Reading a minibinder's interface with a LysR family regulator

How can a small protein hold on to a helical surface where greasy side chains lie among charged and polar ones? Covering hydrocarbon is generally favorable, but covering a charge strips away its water, a cost that something must repay. That is the problem posed by this site on a LysR family transcriptional regulator from Corynebacterium glutamicum.

The target, possibly one domain of the protein: MSIDLRNIELLVAAVDCRSITEGAQAVGLSLSAASSRITALEKKHGVSLLQRLRSGVVPTEAGEVVLIQSRRLLEQADLLTSAFQQHQKRTSNW

The starting binder, with 88 residues in three helices: MTEEELFEAARKVRKKFYKVNSEVQSYLQALEEEGAFDSEVEFLKFEARKQFLLFLAAGKNYELLKKQYKNLKKVYKRLKELYEKAQQ

The two are predicted to dock like this:
Amino acid sequence: MSIDLRNIELLVAAVDCRSITEGAQAVGLSLSAASSRITALEKKHGVSLLQRLRSGVVPTEAGEVVLIQSRRLLEQADLLTSAFQQHQKRTSNW
Amino acid sequence: MTEEELFEAARKVRKKFYKVNSEVQSYLQALEEEGAFDSEVEFLKFEARKQFLLFLAAGKNYELLKKQYKNLKKVYKRLKELYEKAQQ
């Protein structure tokens, strides 16, 4: 099982913005690259994560479950990176 | 605040956050290209990444979104100062 953190960031940003276009901008991708990544993620796991409504892009039922865990994963990624930072030499006490 | 007002307020904060983060990334790249990438700039790059991850993790939590945006602005201000100093 492989999880690409950058695809998780894109998924979360797209749902938060209700727009794949704005989500793509948030992570520095073109719309086409973002759409391809989301499609590939869905195909890889055999689930539909997003659906298009008049109000914008929203998660499916499975997408909502995935998003809850995705936000927890992103928080843990921060904690892991911070653990590495704590054991390096620092130049400031910022 | 109603749910609708909270969503619009959060939307505005997200737009501001992503714009500031884009500018932060531009300053980081410029400082690296000019050979002005020291330990303080490296720490600020780490801090910007931290605020980005926490911002996405915050979801609908408007107070956390505002907190992460405030923190990213501090990173931006310091990077801008360092860049302007490097131009002297």
């Amino acid at each position: 099982m492989s999880i690409d953190l950058r695809n998780i960031e894109l998924l979360v940003a797209a749902v938060d913005c209700r727009s794949i276009t704005e989500g793509a901008q948030a992570v520095g991708l073109s719309l086409s690259a973002a759409s391809s990544r989301i499609t590939a993620l869905e195909k890889k796991h055999g689930v539909s994560l997003l659906q298009r409504l008049r109000s914008g892009v929203v998660p499916t039922e499975a997408g909502e479950v995935v998003l809850i865990q995705s936000r927890r994963l992103l928080e843990q990624a921060d904690l892991l990176t911070s653990a590495f930072q704590q054991h390096q030499k620092r130049t400031s006490n910022w | 605040m109603t749910e609708e007002e909270l969503f619009e307020a959060a939307r505005k904060v997200r737009k501001k956050f992503y714009k500031v983060n884009s500018e932060v990334q531009s300053y980081l790249q410029a400082l690296e290209e000019e050979g002005a990438f020291d330990s303080e700039v490296e720490f600020l790059k780490f801090e910007a990444r931290k605020q980005f991850l926490l911002f996405l993790a915050a979801g609908k939590n408007y107070e956390l979104l505002k907190k992460q945006y405030k923190n990213l602005k501090k990173v931006y201000k310091r990077l801008k100062e360092l860049y302007e100093k490097a131009q002297q």

Every structure and outcome here is a computer prediction, and none is a measurement of binding. Each mutant is compared with its parent, the best design up to that point, and replacements always refer to the binder.

1. Q: Binder Tyr18, in the first helix, rests against the target's Cys17 and Ala26. What happens when Y18F removes its hydroxyl?

A: The predicted effect is negligible, and the starting design remains the parent. Phe18 touches the same residues, which suggests that the ring supplies this contact and the hydroxyl adds little.

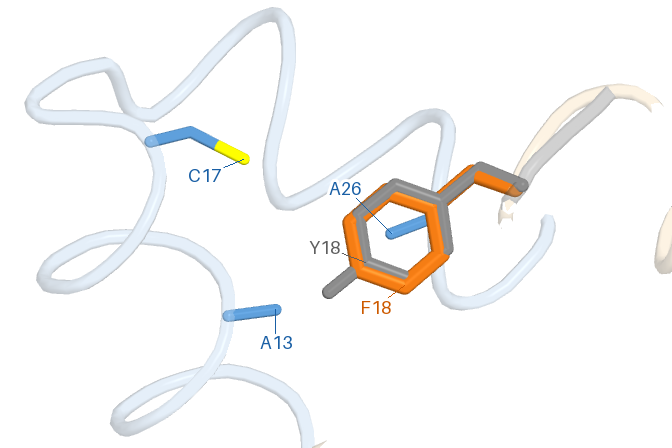
Y18F beside target Ala13, Cys17 and Ala26, with the old side chain gray, the new one orange and target residues blue, as in all the close-ups. Each close-up shows one of several predicted models, with close polar atoms joined by dashes; the text counts only contacts that most of the models share.

2. Q: Neither Ala10, in the binder's first helix, nor Glu42, in its second, keeps a steady hold on the target. What does A10Q+E42Q do?

A: The predicted effect is positive, and this mutant becomes the parent. Gln10 makes no lasting contact, and Gln42 only grazes target Gln88. Removing a negative charge might help near an acidic surface, but the contacts do not explain the gain, and neither replacement can be credited alone.

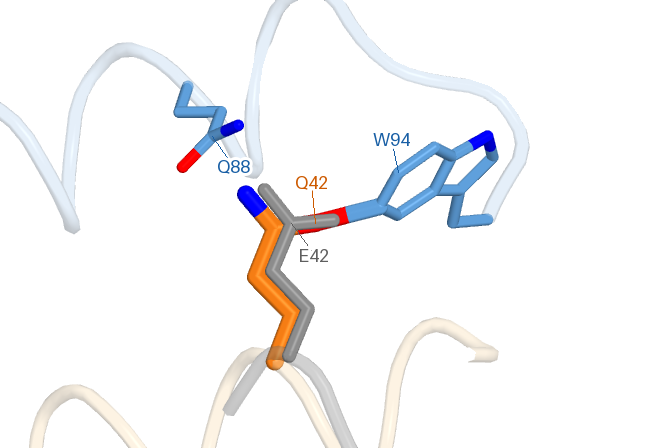
E42Q with target Gln88 and Trp94.

3. Q: Gln29, in the binder's first helix, has no regular partner on the target. Does giving it a charge with Q29E matter?

A: The predicted effect is neutral, so the parent stays. Glu29 also lies clear of the target, probably too far away for its charge to count.

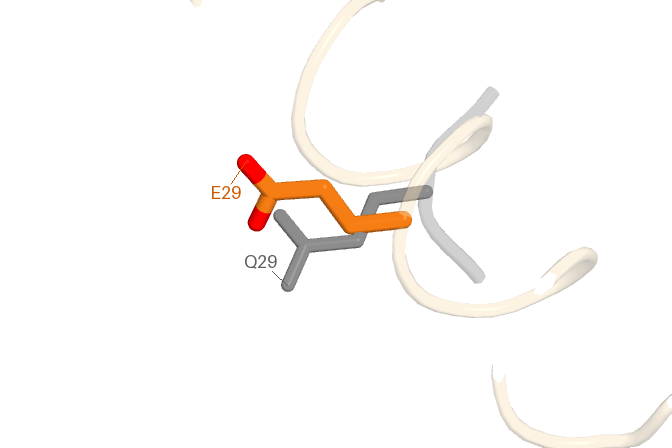
Q29E, with no target residue near enough to be drawn.

4. Q: Ala57, in the binder's second helix, lightly brushes the target's Arg71 and Glu75. How does the larger side chain of A57L fare?

A: Its predicted effect is negative, and it is dropped. Leu57 lies against target Leu74 and Glu75, and new contacts appear elsewhere, including hydrogen bonds to target Gln85 and Gln88. More contact need not be better: leucine may crowd this spot, or shield Glu75 from water without offering it a partner.

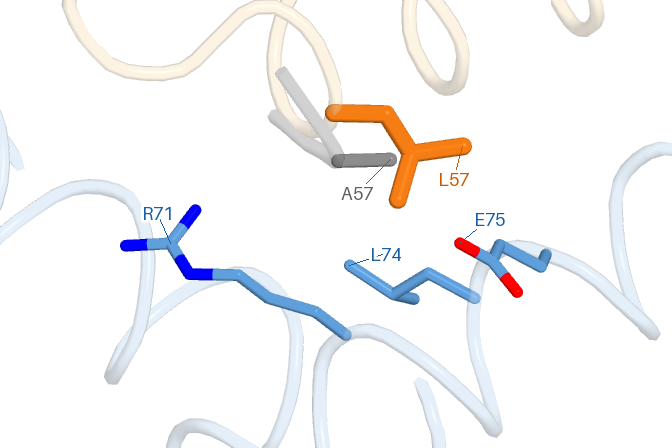
A57L among target Arg71, Leu74 and Glu75.

5. Q: What if the same replacement at Ala57 is joined by one at Gln87, a third-helix binder residue with no steady target contact, giving A57L+Q87K?

A: Again the predicted effect is negative, and the parent is kept. Lys87 finds no partner. Leu57 presses on target Arg71, Leu74 and Glu75, while binder Leu56 loses a backbone hydrogen bond with Arg71. Since A57L also loses ground alone, the leucine is the likely cause.

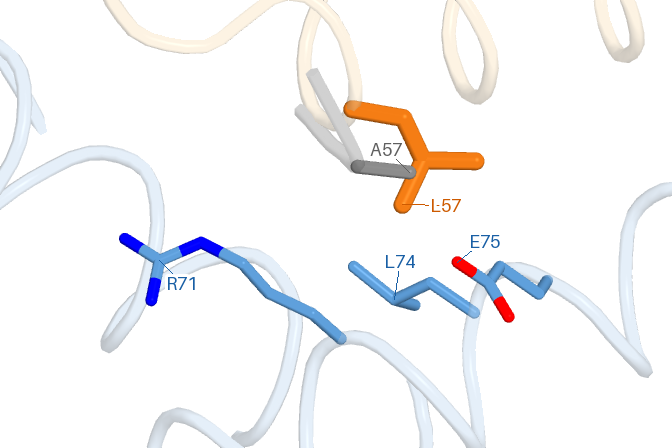
A57L, from the double mutant, with target Arg71, Leu74 and Glu75.

6. Q: Ser39, at the start of the binder's second helix, makes no consistent contact in this parent. What comes of placing an aromatic ring there with S39Y?

A: The predicted effect is negligible, and the serine stays. Tyr39 just reaches target Ser92, in a loop near the end of the chain, and presumably buries too little surface to matter.

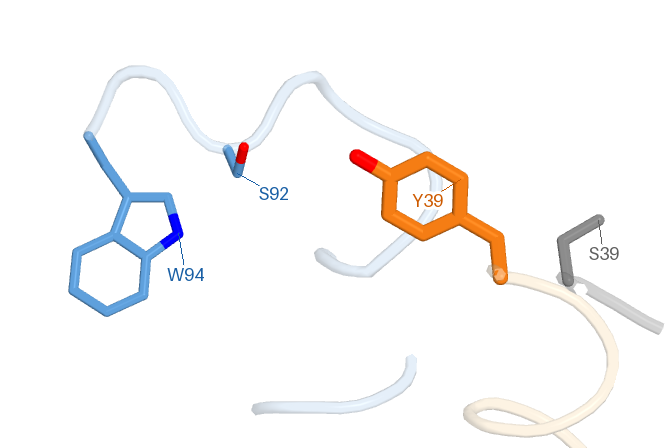
S39Y near target Ser92 and Trp94.

7. Q: Binder Ser22, in the first helix, is as free of steady target contacts as Ser39. What follows from S22N+S39P?

A: There is no appreciable predicted effect, and neither replacement is kept. Asn22 skims target Gln25, while Pro39 engages nothing. Proline is often tolerated in the first turn of a helix, which may be why it costs nothing evident here.

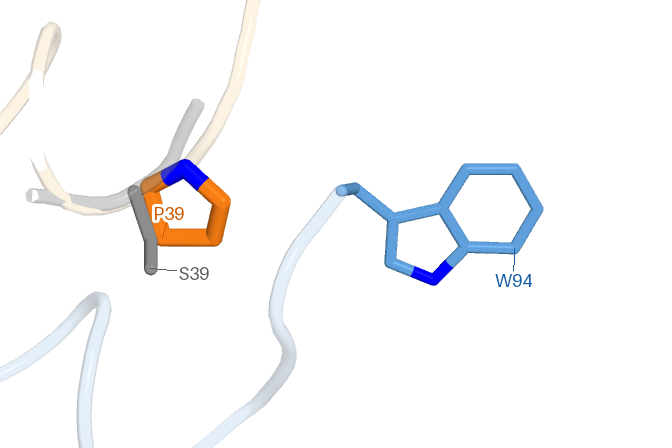
S39P with target Trp94.

8. Q: Arg49, in the binder's second helix, forms a salt bridge with target Glu9. What happens when R49A cuts it back to a methyl group?

A: The predicted effect is strongly negative, and the parent stands. The mutant can no longer be placed on the target with confidence, so no new contacts can be described. Binder Phe52 and Leu56 lie over Glu9 in the starting design, and the arginine plausibly compensates that partly covered charge. This single replacement shows how much depends on the position.

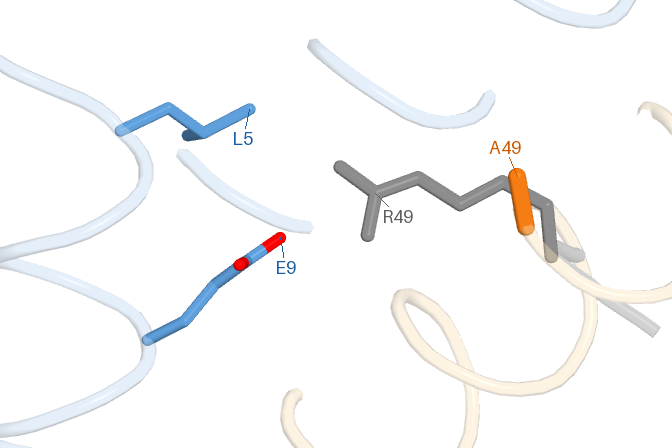
R49A with target Leu5 and Glu9.

9. Q: Leu54, also in the binder's second helix, leans on target Asp78. What does L54K bring?

A: A positive predicted effect, which makes this mutant the new parent. Lys54 still lies against Asp78 and now forms a salt bridge with it. Lysine probably suits the spot because its hydrocarbon stem preserves the packing while its tip answers the acid. Farther along, binder Ser39 gains a backbone hydrogen bond with target Gln88, Phe43 gains one with Gln85, and Glu47 also bonds to Gln85. Similar bonds appeared with A57L, so the salt bridge is the more persuasive explanation.

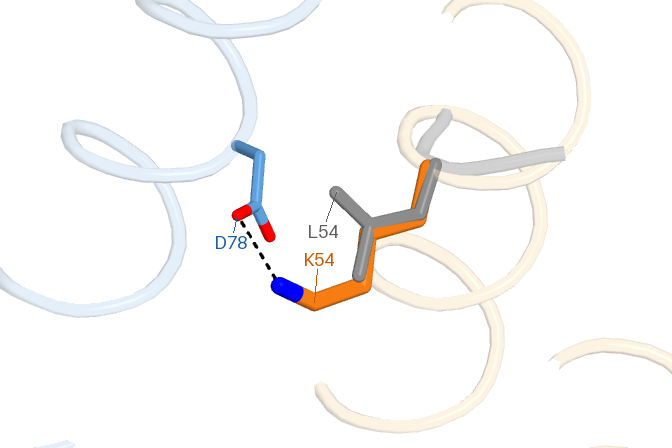
L54K beside target Asp78.

10. Q: In the binder's second helix, Gln42 grazes target Gln88, and Leu53 sits against Ala77 and Asp78. What is the result of shortening both with Q42A+L53G?

A: The predicted effect is negative, and by a wide margin, so the parent is retained. Ala42 loses touch with the target, and Gly53 hardly reaches target Leu74. The backbone bonds to Gln85 and Gln88 disappear, and contacts gained with target Trp94 do not make up the loss. Glycine likely leaves a cavity and loosens the helix, although its share cannot be separated from that of Q42A.

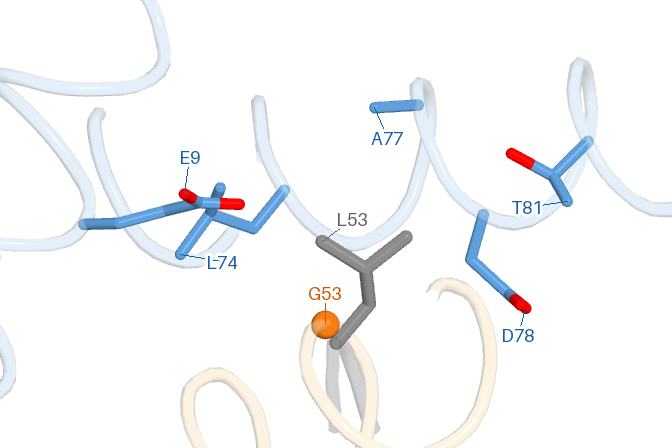
L53G with target Glu9, Leu74, Ala77, Asp78 and Thr81.

11. Q: Binder Arg49 pairs with target Glu9 and touches Thr81, while Leu53, one turn along, covers Ala77 and Asp78. How does R49H+L53H compare?

A: Its predicted effect is negative, and both histidines are discarded. His49 scarcely meets Glu9. His53 lies against target Leu5, Glu9 and Leu74 and forms a hydrogen bond with Glu9, while the backbone bonds to Gln85 and Gln88 are lost. A short, mostly neutral histidine seems a poor substitute for arginine's salt bridge, in keeping with R49A, though either replacement could contribute.

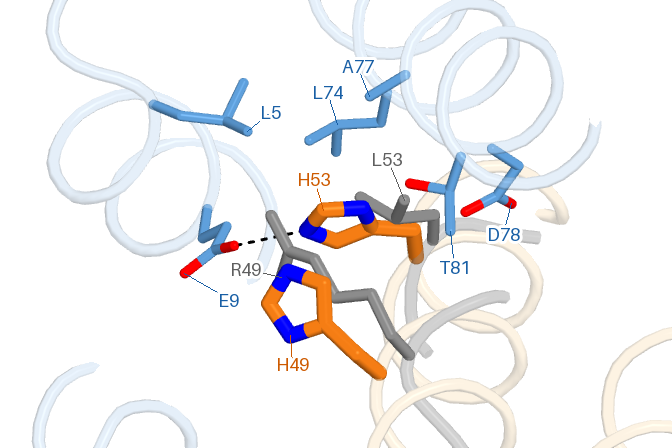
R49H+L53H with target Leu5, Glu9, Leu74, Ala77, Asp78 and Thr81.

12. Q: Arg14, in the binder's first helix, lies along target Asp16 and bonds to its backbone. Phe43, in the second, rests on target Gln85 and shares a backbone hydrogen bond with it. What does R14E+F43R do?

A: Here the predicted effect is severely negative, and the parent is unchanged. No reliable bound arrangement emerges. Glu14 would put an acid beside Asp16, and Arg43 would trade a packing ring for a charge. Either could be responsible, or both.

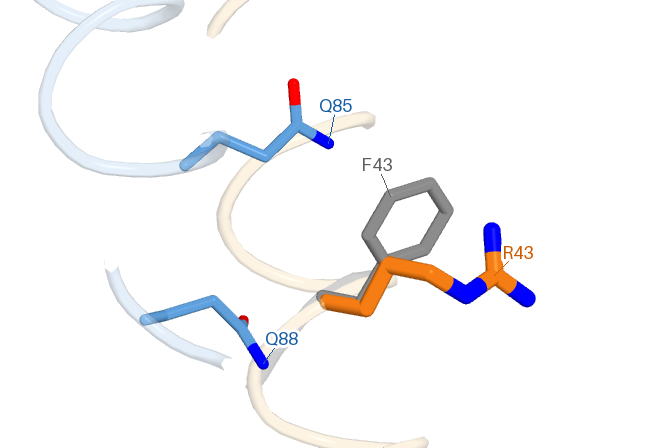
F43R with target Gln85 and Gln88, the mutant being laid onto its parent's pose.

13. Q: Binder Ser22 still has no steady partner on the target. What does S22N do by itself?

A: The predicted effect is neutral, and Ser22 remains. Asn22 does form a hydrogen bond with the backbone of target Gln25. At the rim of an interface, such a bond may simply replace an equally good one with water.

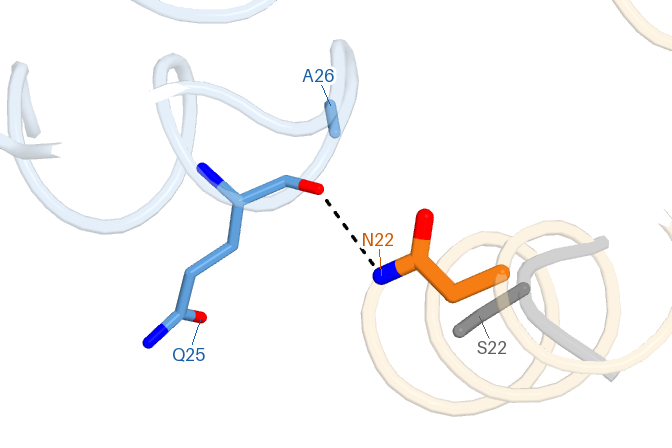
S22N with target Gln25 and Ala26.

14. Q: In the present parent, binder Tyr18 rests on target Ala26. How does Y18F fare in this setting?

A: Once more the predicted effect is negligible, and the tyrosine is kept. Phe18 preserves the contact with Ala26. Agreement across different parents strengthens the inference that the hydroxyl is dispensable.

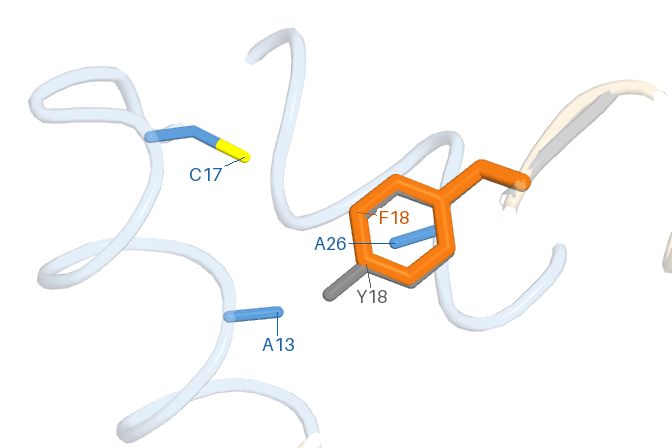
Y18F with target Ala13, Cys17 and Ala26.

15. Q: Phe7, in the binder's first helix, lies against target Arg18, while Asp38, in the loop after that helix, has no steady contact. What about F7H+D38Y?

A: The predicted effect is negative, so neither is adopted. His7 still meets Arg18, and Tyr38 finds no partner. Binder Lys50 gains a hydrogen bond to target Gln85, but Arg11 loses its salt bridge with target Glu22, and Ser39 its backbone bond with Gln88. Histidine may offer arginine a poorer surface than phenylalanine does, or losing Asp38 may unsettle the start of the second helix.

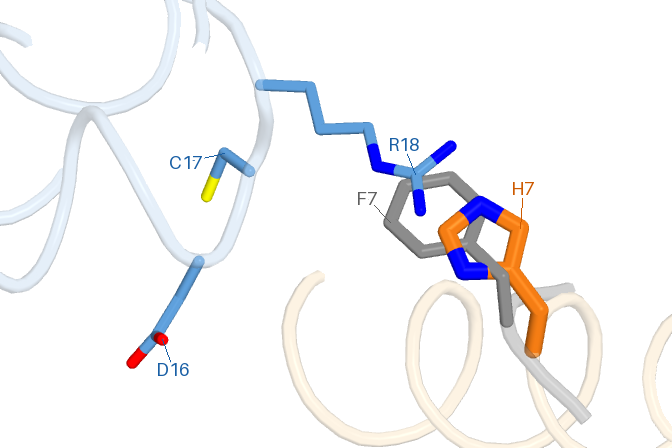
F7H with target Asp16, Cys17 and Arg18.

16. Q: Binder Glu47, in the second helix, forms a hydrogen bond with target Gln85, and Leu53 sits on Ala77 and Asp78. What is the outcome of E47N+L53K?

A: A large negative predicted effect leaves the parent in place. The shorter Asn47 only brushes Gln85. Lys53 keeps the leucine's contacts and bonds to target Thr81, yet forms no salt bridge with Asp78. The backbone bonds to Gln85 and Gln88 vanish, as does binder Phe46's contact with Thr81. Burying an unpaired charge could be costly, but E47N may share the blame.

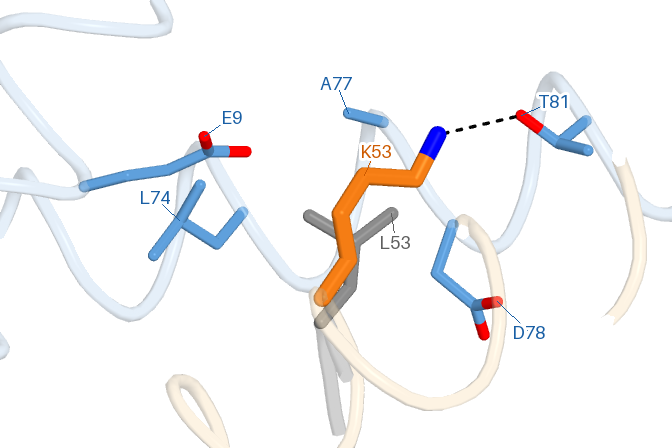
L53K with target Glu9, Leu74, Ala77, Asp78 and Thr81.

The best design overall is the mutant from the ninth trial, carrying A10Q+E42Q+L54K. It is predicted to be far better than the start, and its interface is modelled with confidence.

Its sequence: MTEEELFEAQRKVRKKFYKVNSEVQSYLQALEEEGAFDSEVQFLKFEARKQFLKFLAAGKNYELLKKQYKNLKKVYKRLKELYEKAQQ

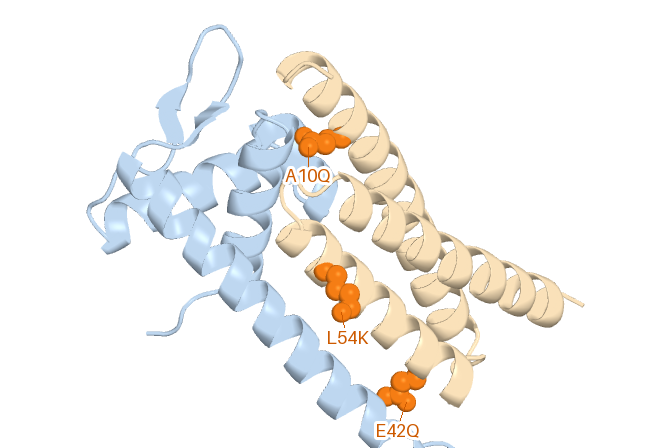
The final complex, with the target pale blue, the binder pale orange and the side chains that differ from the start as orange spheres.

So what does this target want? The predictions favor a second helix that answers the target's acids with long, positive side chains: Arg49 for Glu9, and Lys50 and Lys54 for Asp78. Single replacements support positions 49 and 54 directly. Around these, the models place hydrophobic binder residues: Phe46 against target Thr81, Phe84, Gln85 and Gln88, Phe52 over Glu9, Leu53 on Ala77 and Asp78, and Leu56 against Val12, Ala13 and Leu74. Binder Phe43 and Glu47 engage target Gln85.

Along the first helix, the favored design sets Phe7 against target Arg18, Arg11 against Glu22, Arg14 against Asp16, and an aromatic ring at 18, with or without a hydroxyl, against Ala26. The glutamines at binder positions 10 and 42 are favored as a pair, while positions 22, 29 and 39 tolerate the replacements tried.

The predictions argue against shortening Arg49 or enlarging Ala57 to leucine. They also discourage glycine, histidine or lysine at 53, and R14E+F43R and F7H+D38Y, though all that evidence comes from double mutants. Above all, they favor matching the chemistry of each target residue over simply adding contacts.